A tryptophan on one of the target's loops offers a broad aromatic face to a binder, beside a patch of small strand residues and a helix rich in charges. The target was a DUF4189 domain-containing protein from an unclassified Lysobacter, possibly a single domain of it, and the binder was a 63-residue miniprotein with two helices joined by a loop. Every structure here was predicted, and every verdict on binding was computed from those models rather than measured.

Target sequence: MGAPSAGQPSQPRGPQWQSRFGAMSIDYTRGKLGTASNMANTRKAEKAAIAQCRANGGDDSSCKKNLLSWGNGCGVVAWGASFAAMRSGASVDAAAGEALQVCGQNTGDCQIYYSGCSYPVQY

Starting binder: MKKKTWEEIFKIADKMQKELDKFVPDEDLTPEQEKEYDEKYEKLDKFFMENYPEFLDFLESQQ

Co-folded model of the target and the binder:
């Protein structure tokens, strides 16, 4: 067993970056969305998105089941007449392209309903 | 040799992210699940940090 507290690395020169995470949770039947951005880790992002989905009136089981998380990128929801698609990508444009494509394959009138990014922050 | 773009790095990282999705959200993890989660999370975080120079290039391309 190593000593506790041992092994603190020397502080690197220059800017330091932290990853930031996001998540989206949907109750498709009730049309309720929960989101989180700029969270320190995936579990915090997921919990926050589910909590918002429920606070907006979504069912707990649906909010927990229909969940997408990502790090250092963007999430998008495309919503049409009878279908919604969630996608993540390195940029809004990348995620939106995929989300609109999937949504459009399943319904008409697809539009971007939500987009949000969680990119690394400098400290 | 070609340099990876941030888009390509994101896709690789997203596969690691999907491994974290196997852990039920908003529920307590067992100590064994916590260890497995932490190991996967550290791998993902390290991968991102090794590739942040490519993120800087990506930021410039967004201006």
């Amino acid at each position: 067993m190593g000593a506790p507290s041992a092994g603190q690395p020397s502080q690197p020169r220059g800017p330091q970056w932290q990853s930031r995470f996001g998540a989206m949770s949907i109750d498709y039947t009730r049309g309720k969305l929960g989101t989180a951005s700029n969270m320190a880790n995936t579990r915090k992002a997921e919990k926050a998105a589910i909590a918002q989905c429920r606070a907006n009136g979504g069912d707990d089981s649906s909010c927990k089941k229909n969940l997408l998380s990502w790090g250092n990128g963007c999430g998008v929801v495309a919503w049409g007449a009878s279908f919604a698609a969630m996608r993540s990508g390195a940029s809004v444009d990348a995620a939106a392209g995929e989300a609109l494509q999937v949504c459009g394959q399943n319904t008409g009138d697809c539009q971007i309903y939500y987009s949000g990014c969680s990119y690394p922050v400098q400290y | 040799m070609k340099k990876k773009t941030w888009e390509e790095i994101f896709k690789i990282a997203d596969k690691m992210q999907k491994e974290l999705d196997k852990f039920v959200p908003d529920e307590d993890l067992t100590p064994e699940q916590e260890k497995e989660y932490d190991e996967k999370y550290e791998k993902l975080d390290k991968f991102f940090m090794e590739n942040y120079p490519e993120f800087l290039d990506f930021l410039e391309s967004q201006q």

The first step was F23I+Y41A+D45Q+L56E. Binder Y41 had rested on target F21 and N41 and hydrogen-bonded to the target's A40 backbone. Binder L56 had lain against target W17, while F23 and D45 only grazed target R43 and S19, respectively. The set was predicted to be very harmful, and no reliable pose emerged. Losing the well-connected tyrosine is a plausible cause, though it was not tested alone.

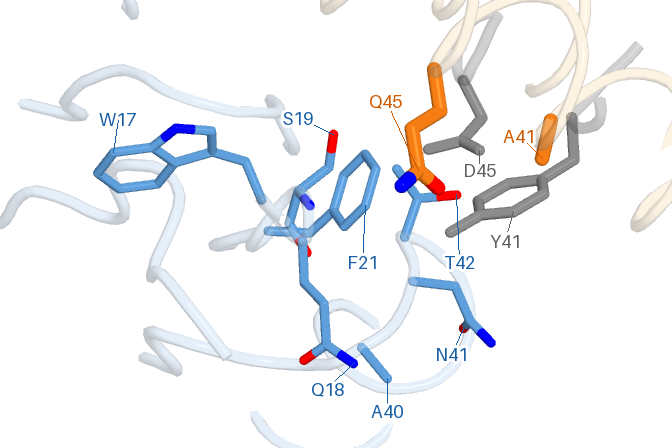
Y41A and D45Q near target S19, F21, A40 and N41, with old side chains gray, new ones orange and target residues blue. In every panel, a dashed line is a polar contact in that particular model; the text follows the consensus of the predictions, so the two can differ.

Next, again on the starting binder, came L29D+F48T. Binder L29 had leaned on target R43, and F48 had covered target G71 and N72. The prediction was again of severe harm, with the binder's placement left uncertain. Both changes replaced hydrophobic contacts with smaller polar groups, and either could have been responsible.

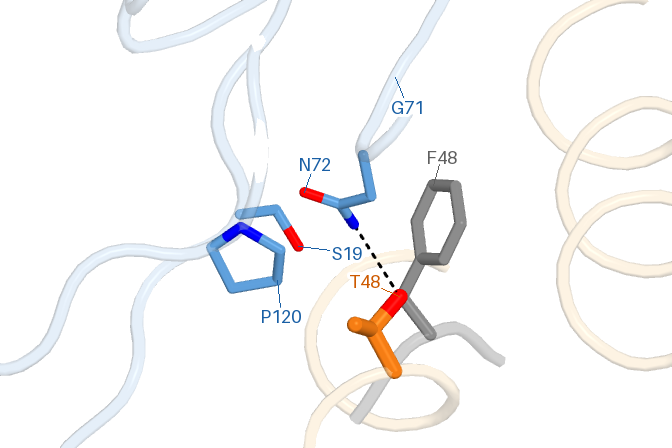
F48T beside target G71 and N72.

Y52M changed a second-helix tyrosine that had sat against target W17. It was predicted to be helpful and became the running best. The methionine kept that contact and reached target P120, while binder D45 gained a hydrogen bond to target S19. A flexible nonpolar chain probably fitted the two rings better.

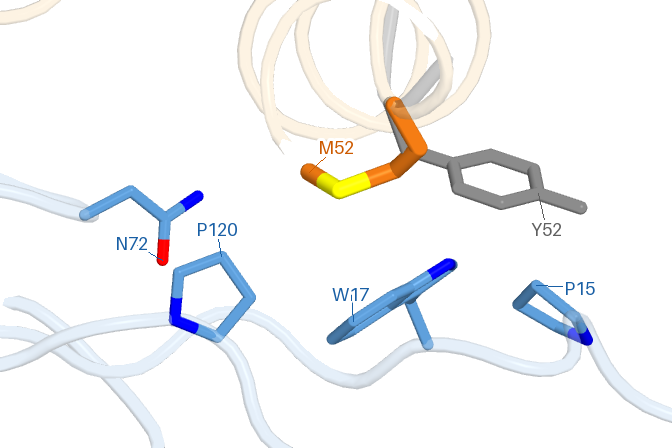
Y52M with target W17 and P120.

In F10Y+Y37W, binder F10 had spread over target N72, G73 and S88 through A90, and Y37 had lain along target R43. The pair came out as harmful in the prediction and was dropped. The new Y10 hydrogen-bonded to the target's G71 backbone, and W37 touched target T42 as well as R43. However, the binder's loop lost its backbone hydrogen bonds to target R43, which may have outweighed the gains.

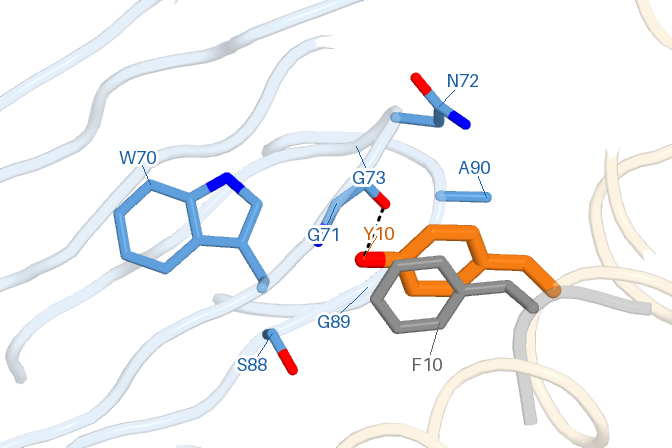
F10Y among target G71, G73, G89 and A90.

Q17N shortened a first-helix glutamine that had hydrogen-bonded to target T42 and S69 and packed against target S69 and W70. It was predicted to be harmless, leaving the running best in place. The asparagine bonded to both the side chain and backbone of target S69, and binder Y37 picked up target T42, so the exchange looked roughly even.

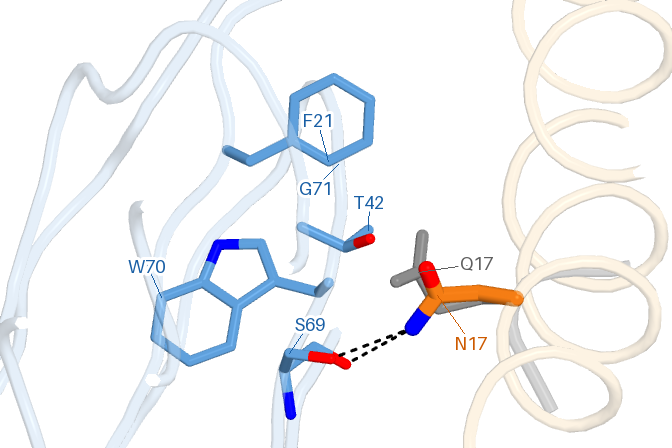
Q17N near target T42, S69 and W70.

F10W enlarged the binder ring lying on target N72, G73 and S88 through A90. The models judged it helpful, and it was carried forward. The tryptophan kept most of that packing and hydrogen-bonded to the backbone of target G71 and N72. Glycines leave the main chain exposed, which probably suited a flat ring able to donate a hydrogen bond.

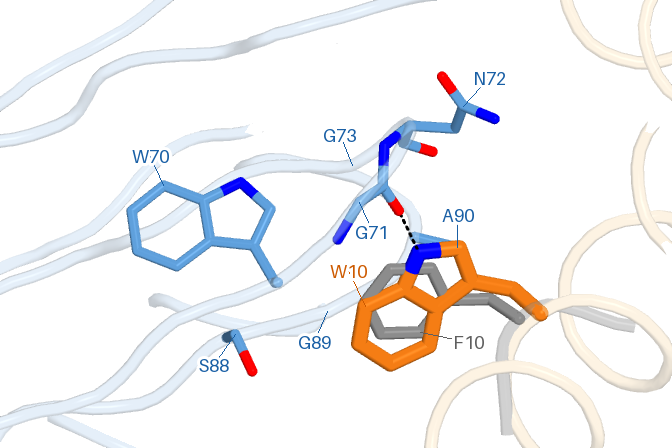
F10W over target G71, N72, G73 and S88 through A90.

The following step combined D21R+Y37W+M49Y+L56Y. Binder D21 had sat near the like charge of target E46, Y37 against target R43, and M49 and L56 against target W17. Together they were predicted to be neutral and were not kept. The binder's R21 reached target L68 and the S69 backbone, W37 added target N41, and Y56 stayed on target W17, but Y49 found no stable partner. Gains and losses may have cancelled.

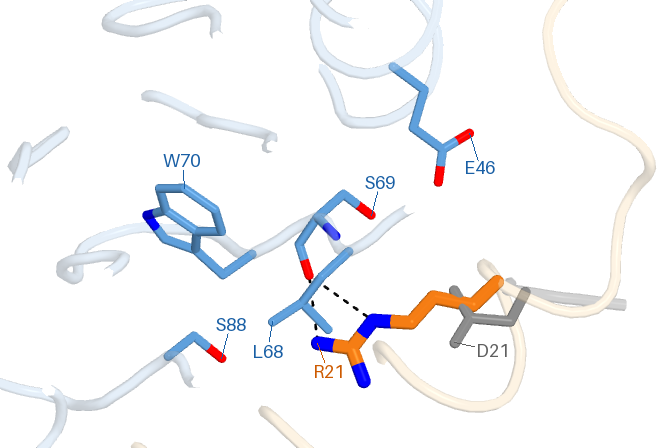
D21R with target E46, L68 and S69.

F55Y+F58Y added hydroxyls to two second-helix rings. Binder F55 had touched target W17, Y119 and P120, and F58 had touched target S91 and Y119. The predicted effect was harmless, and the running best stood. Both tyrosines let go of target Y119, while binder M49 gained target Q18 and S19, perhaps in compensation.

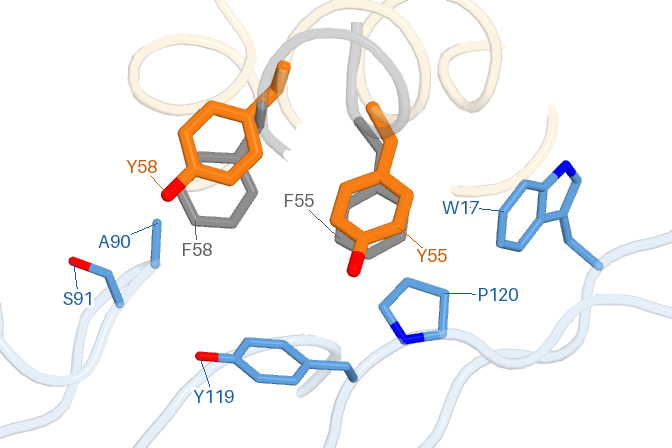
F55Y and F58Y near target W17, S91, Y119 and P120.

Q17N was then tried on the W10 binder, where the glutamine had packed on target F21 and W70 and hydrogen-bonded to target T42. Predicted binding hardly moved, so the glutamine stayed. The asparagine bonded to the target's S69 backbone, while binder L20 and Y37 met target T42 and binder L44 met target F21. Neighbours apparently covered what the shorter chain gave up.

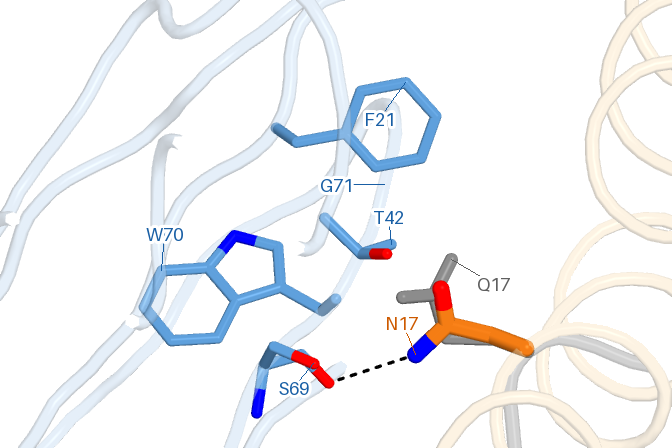
Q17N among target F21, T42, S69 and W70.

D21Y replaced the binder aspartate lying close to target E46. This was predicted to be harmful and was set aside. The tyrosine touched target L68 and bonded to the S69 backbone, just as arginine had within a neutral set, so the contacts did not explain the loss. Removing the negative charge was evidently not enough.

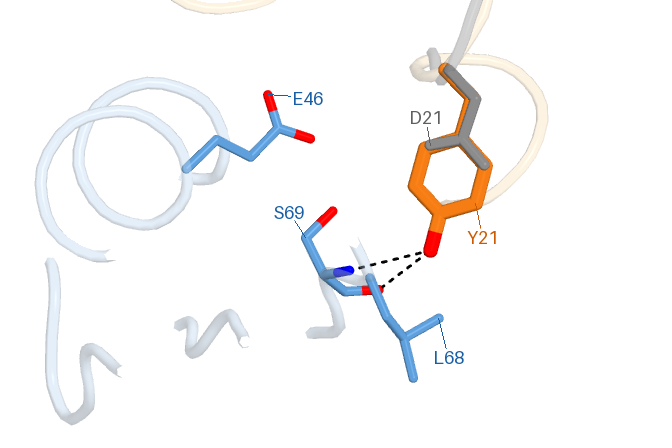
D21Y beside target E46, L68 and S69.

D21S+L56E changed that same aspartate near target E46, along with the binder leucine on target W17. The pair was predicted to be helpful and gave a new running best. The serine hydrogen-bonded to target S69, and the glutamate both packed against and hydrogen-bonded to target W17. Relief of charge repulsion without added bulk may have helped, as may a partner for the indole NH, but the credit could not be divided.

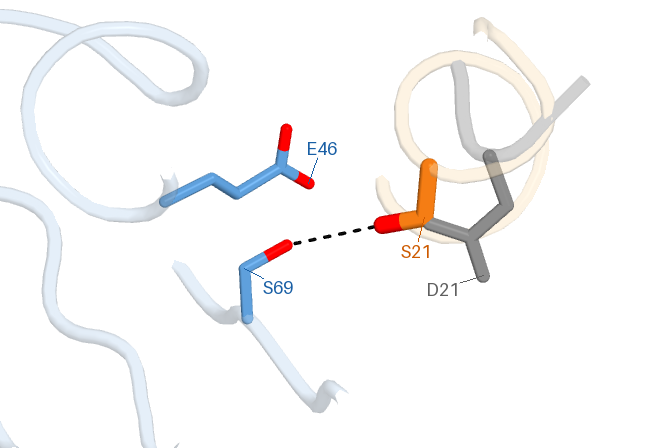
D21S with target E46 and S69.

D26Y altered a binder loop residue that had rested on target K64. It was harmless by prediction and was not adopted. The tyrosine lay across target R43, E46 and K47 and hydrogen-bonded to E46, while binder E27 formed a salt bridge with target K64. Losses elsewhere, including the backbone bond from binder V24 to target R43, probably offset this.

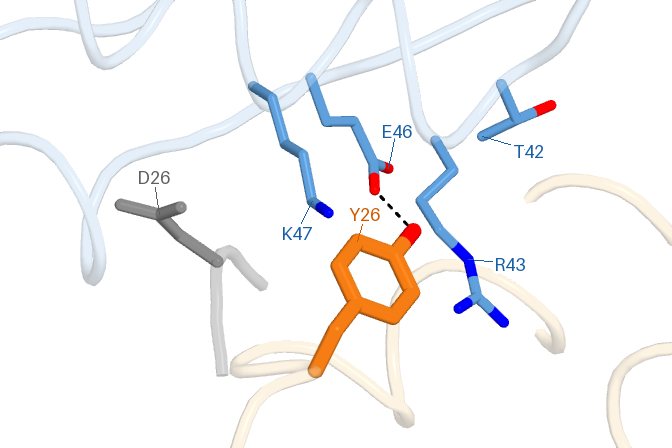
D26Y near target R43, E46 and K47, with the old binder laid onto the new pose.

F48Q removed the binder ring covering target G71 and N72. The models marked it as harmful, and the phenylalanine stayed. The glutamine hydrogen-bonded to target S19, but binder D45 lost its own bond there. With the earlier set containing F48T, this suggested that the position needed nonpolar bulk.

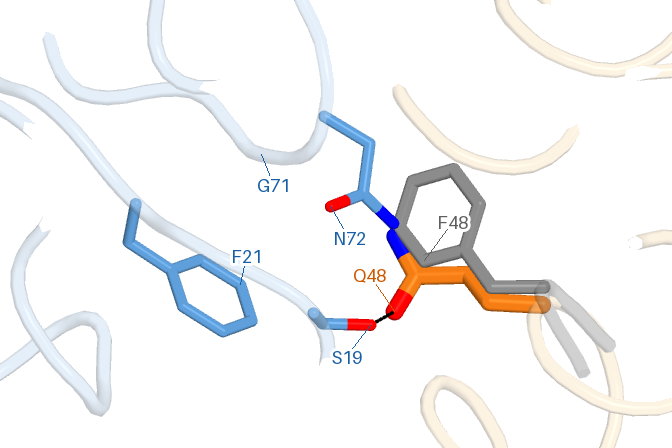
F48Q among target S19, G71 and N72.

In E7D+F23N+M49W+F58R, binder E7 had touched target A90, F23 had brushed target R43, M49 had lain on target W17, and F58 had met target S91 and Y119. The combination was predicted to be very harmful and was discarded. The pose shifted: binder W49 engaged target W17, S19 and P120, but D7 scarcely reached target A90, and N23 and R58 had no lasting contacts. The bulky tryptophan or the lost rings could have caused the move.

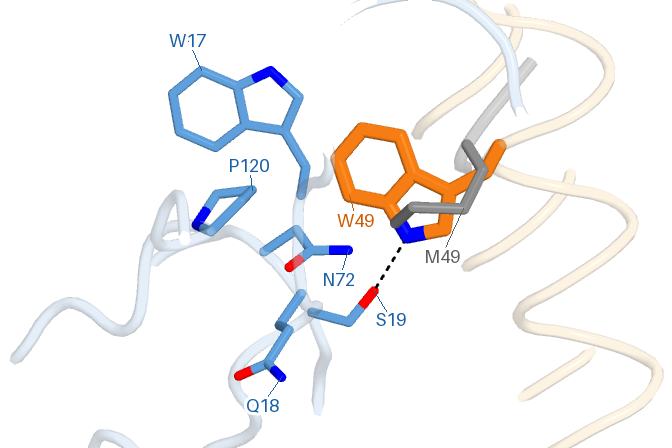
M49W near target W17, S19 and P120.

Q17N returned on the binder carrying S21 and E56, where the glutamine had bonded to target T42 and S69 and packed on target S69 and W70. Once more it was predicted to be harmless and was left out. The asparagine kept both hydrogen-bond partners and added the target's S69 backbone, suggesting that either amide could serve.

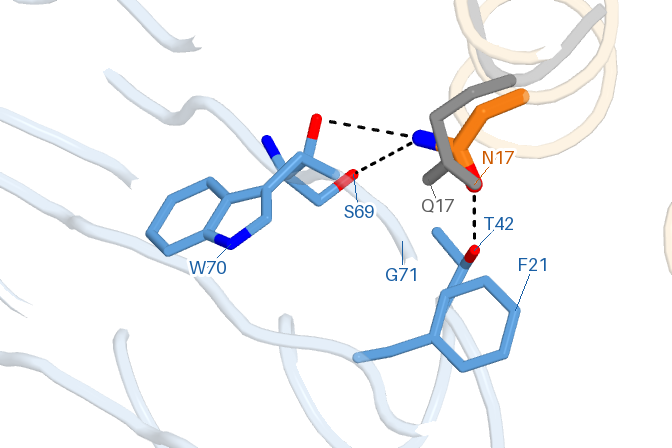
Q17N with target T42, S69 and W70.

W10F+Q17N+V24A+D26Y followed. Binder W10 had bonded to the backbone of target G71 and N72 and covered the glycine-rich patch, and Q17 had engaged target T42, S69 and W70. The backbone of binder V24 had bonded to target R43, and D26 had touched target K64. The set was predicted to be helpful and became the running best.

The restored F10 packed on target W70, N72, G73 and S88 through A90, and binder W6 regained target N72. Binder N17 bonded to target T42 and S69, Y26 lay across target R43, E46 and K47, and A24 made only glancing contact. Since Q17N and D26Y had each been neutral alone and F10W had earlier helped, the gain may have depended on the combination or on V24A, which was never isolated.

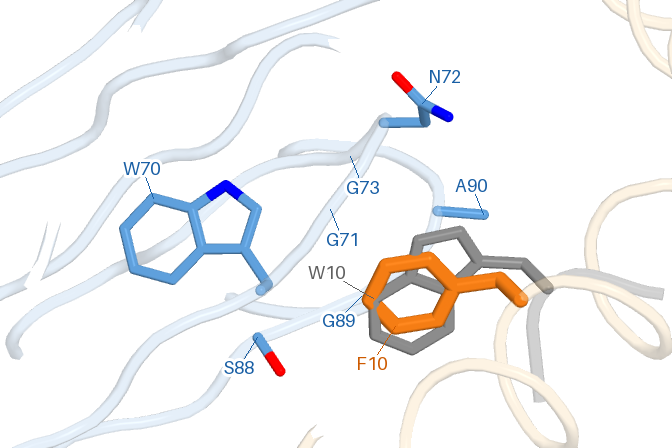
W10F over target W70, N72, G73 and S88 through A90.

M49Q changed the binder methionine resting on target W17. The prediction called it harmful, and it was not kept. The glutamine bonded to the target's W17 backbone instead of packing there, while binder N17 lost target T42 and binder S21 lost target E46. Those wider losses may have mattered, since Y49 had also left the tryptophan within a neutral set.

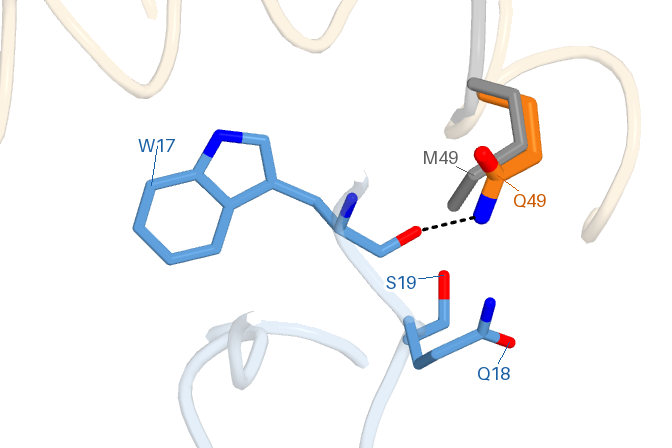
M49Q beside target W17, Q18 and S19.

The best design overall therefore carried Q17N+D21S+V24A+D26Y+Y52M+L56E, with phenylalanine back at position 10. It was predicted to bind far better than the start, with a confidently modelled interface.

Final binder: MKKKTWEEIFKIADKMNKELSKFAPYEDLTPEQEKEYDEKYEKLDKFFMENMPEFEDFLESQQ

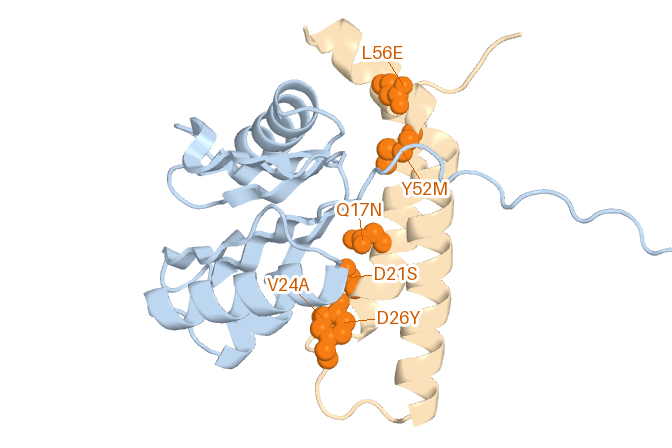
The whole final complex, with the target pale blue, the binder pale orange and side chains that differ from the start as orange spheres.

Taken together, the predictions favored surrounding target W17 and P120 with nonpolar side chains, namely binder M49, M52 and F55, with E56 offering a hydrogen bond to the tryptophan. They favored phenylalanine or tryptophan at binder position 10 over the glycine-rich patch, depending on the other residues present, and phenylalanine at 48 against target G71 and N72. Binder Y41 on target F21 and Y37 on target R43 persisted throughout the improvements, though neither was tested alone.

Around target T42, E46 and S69, the models favored an amide at binder position 17 and a small, uncharged hydrogen-bonding residue at 21, and they accommodated tyrosine at 26 against the charged helix. They disfavored glutamine at 48 or 49, tyrosine at 21, and sets of changes that stripped several hydrophobic side chains from the interface at once.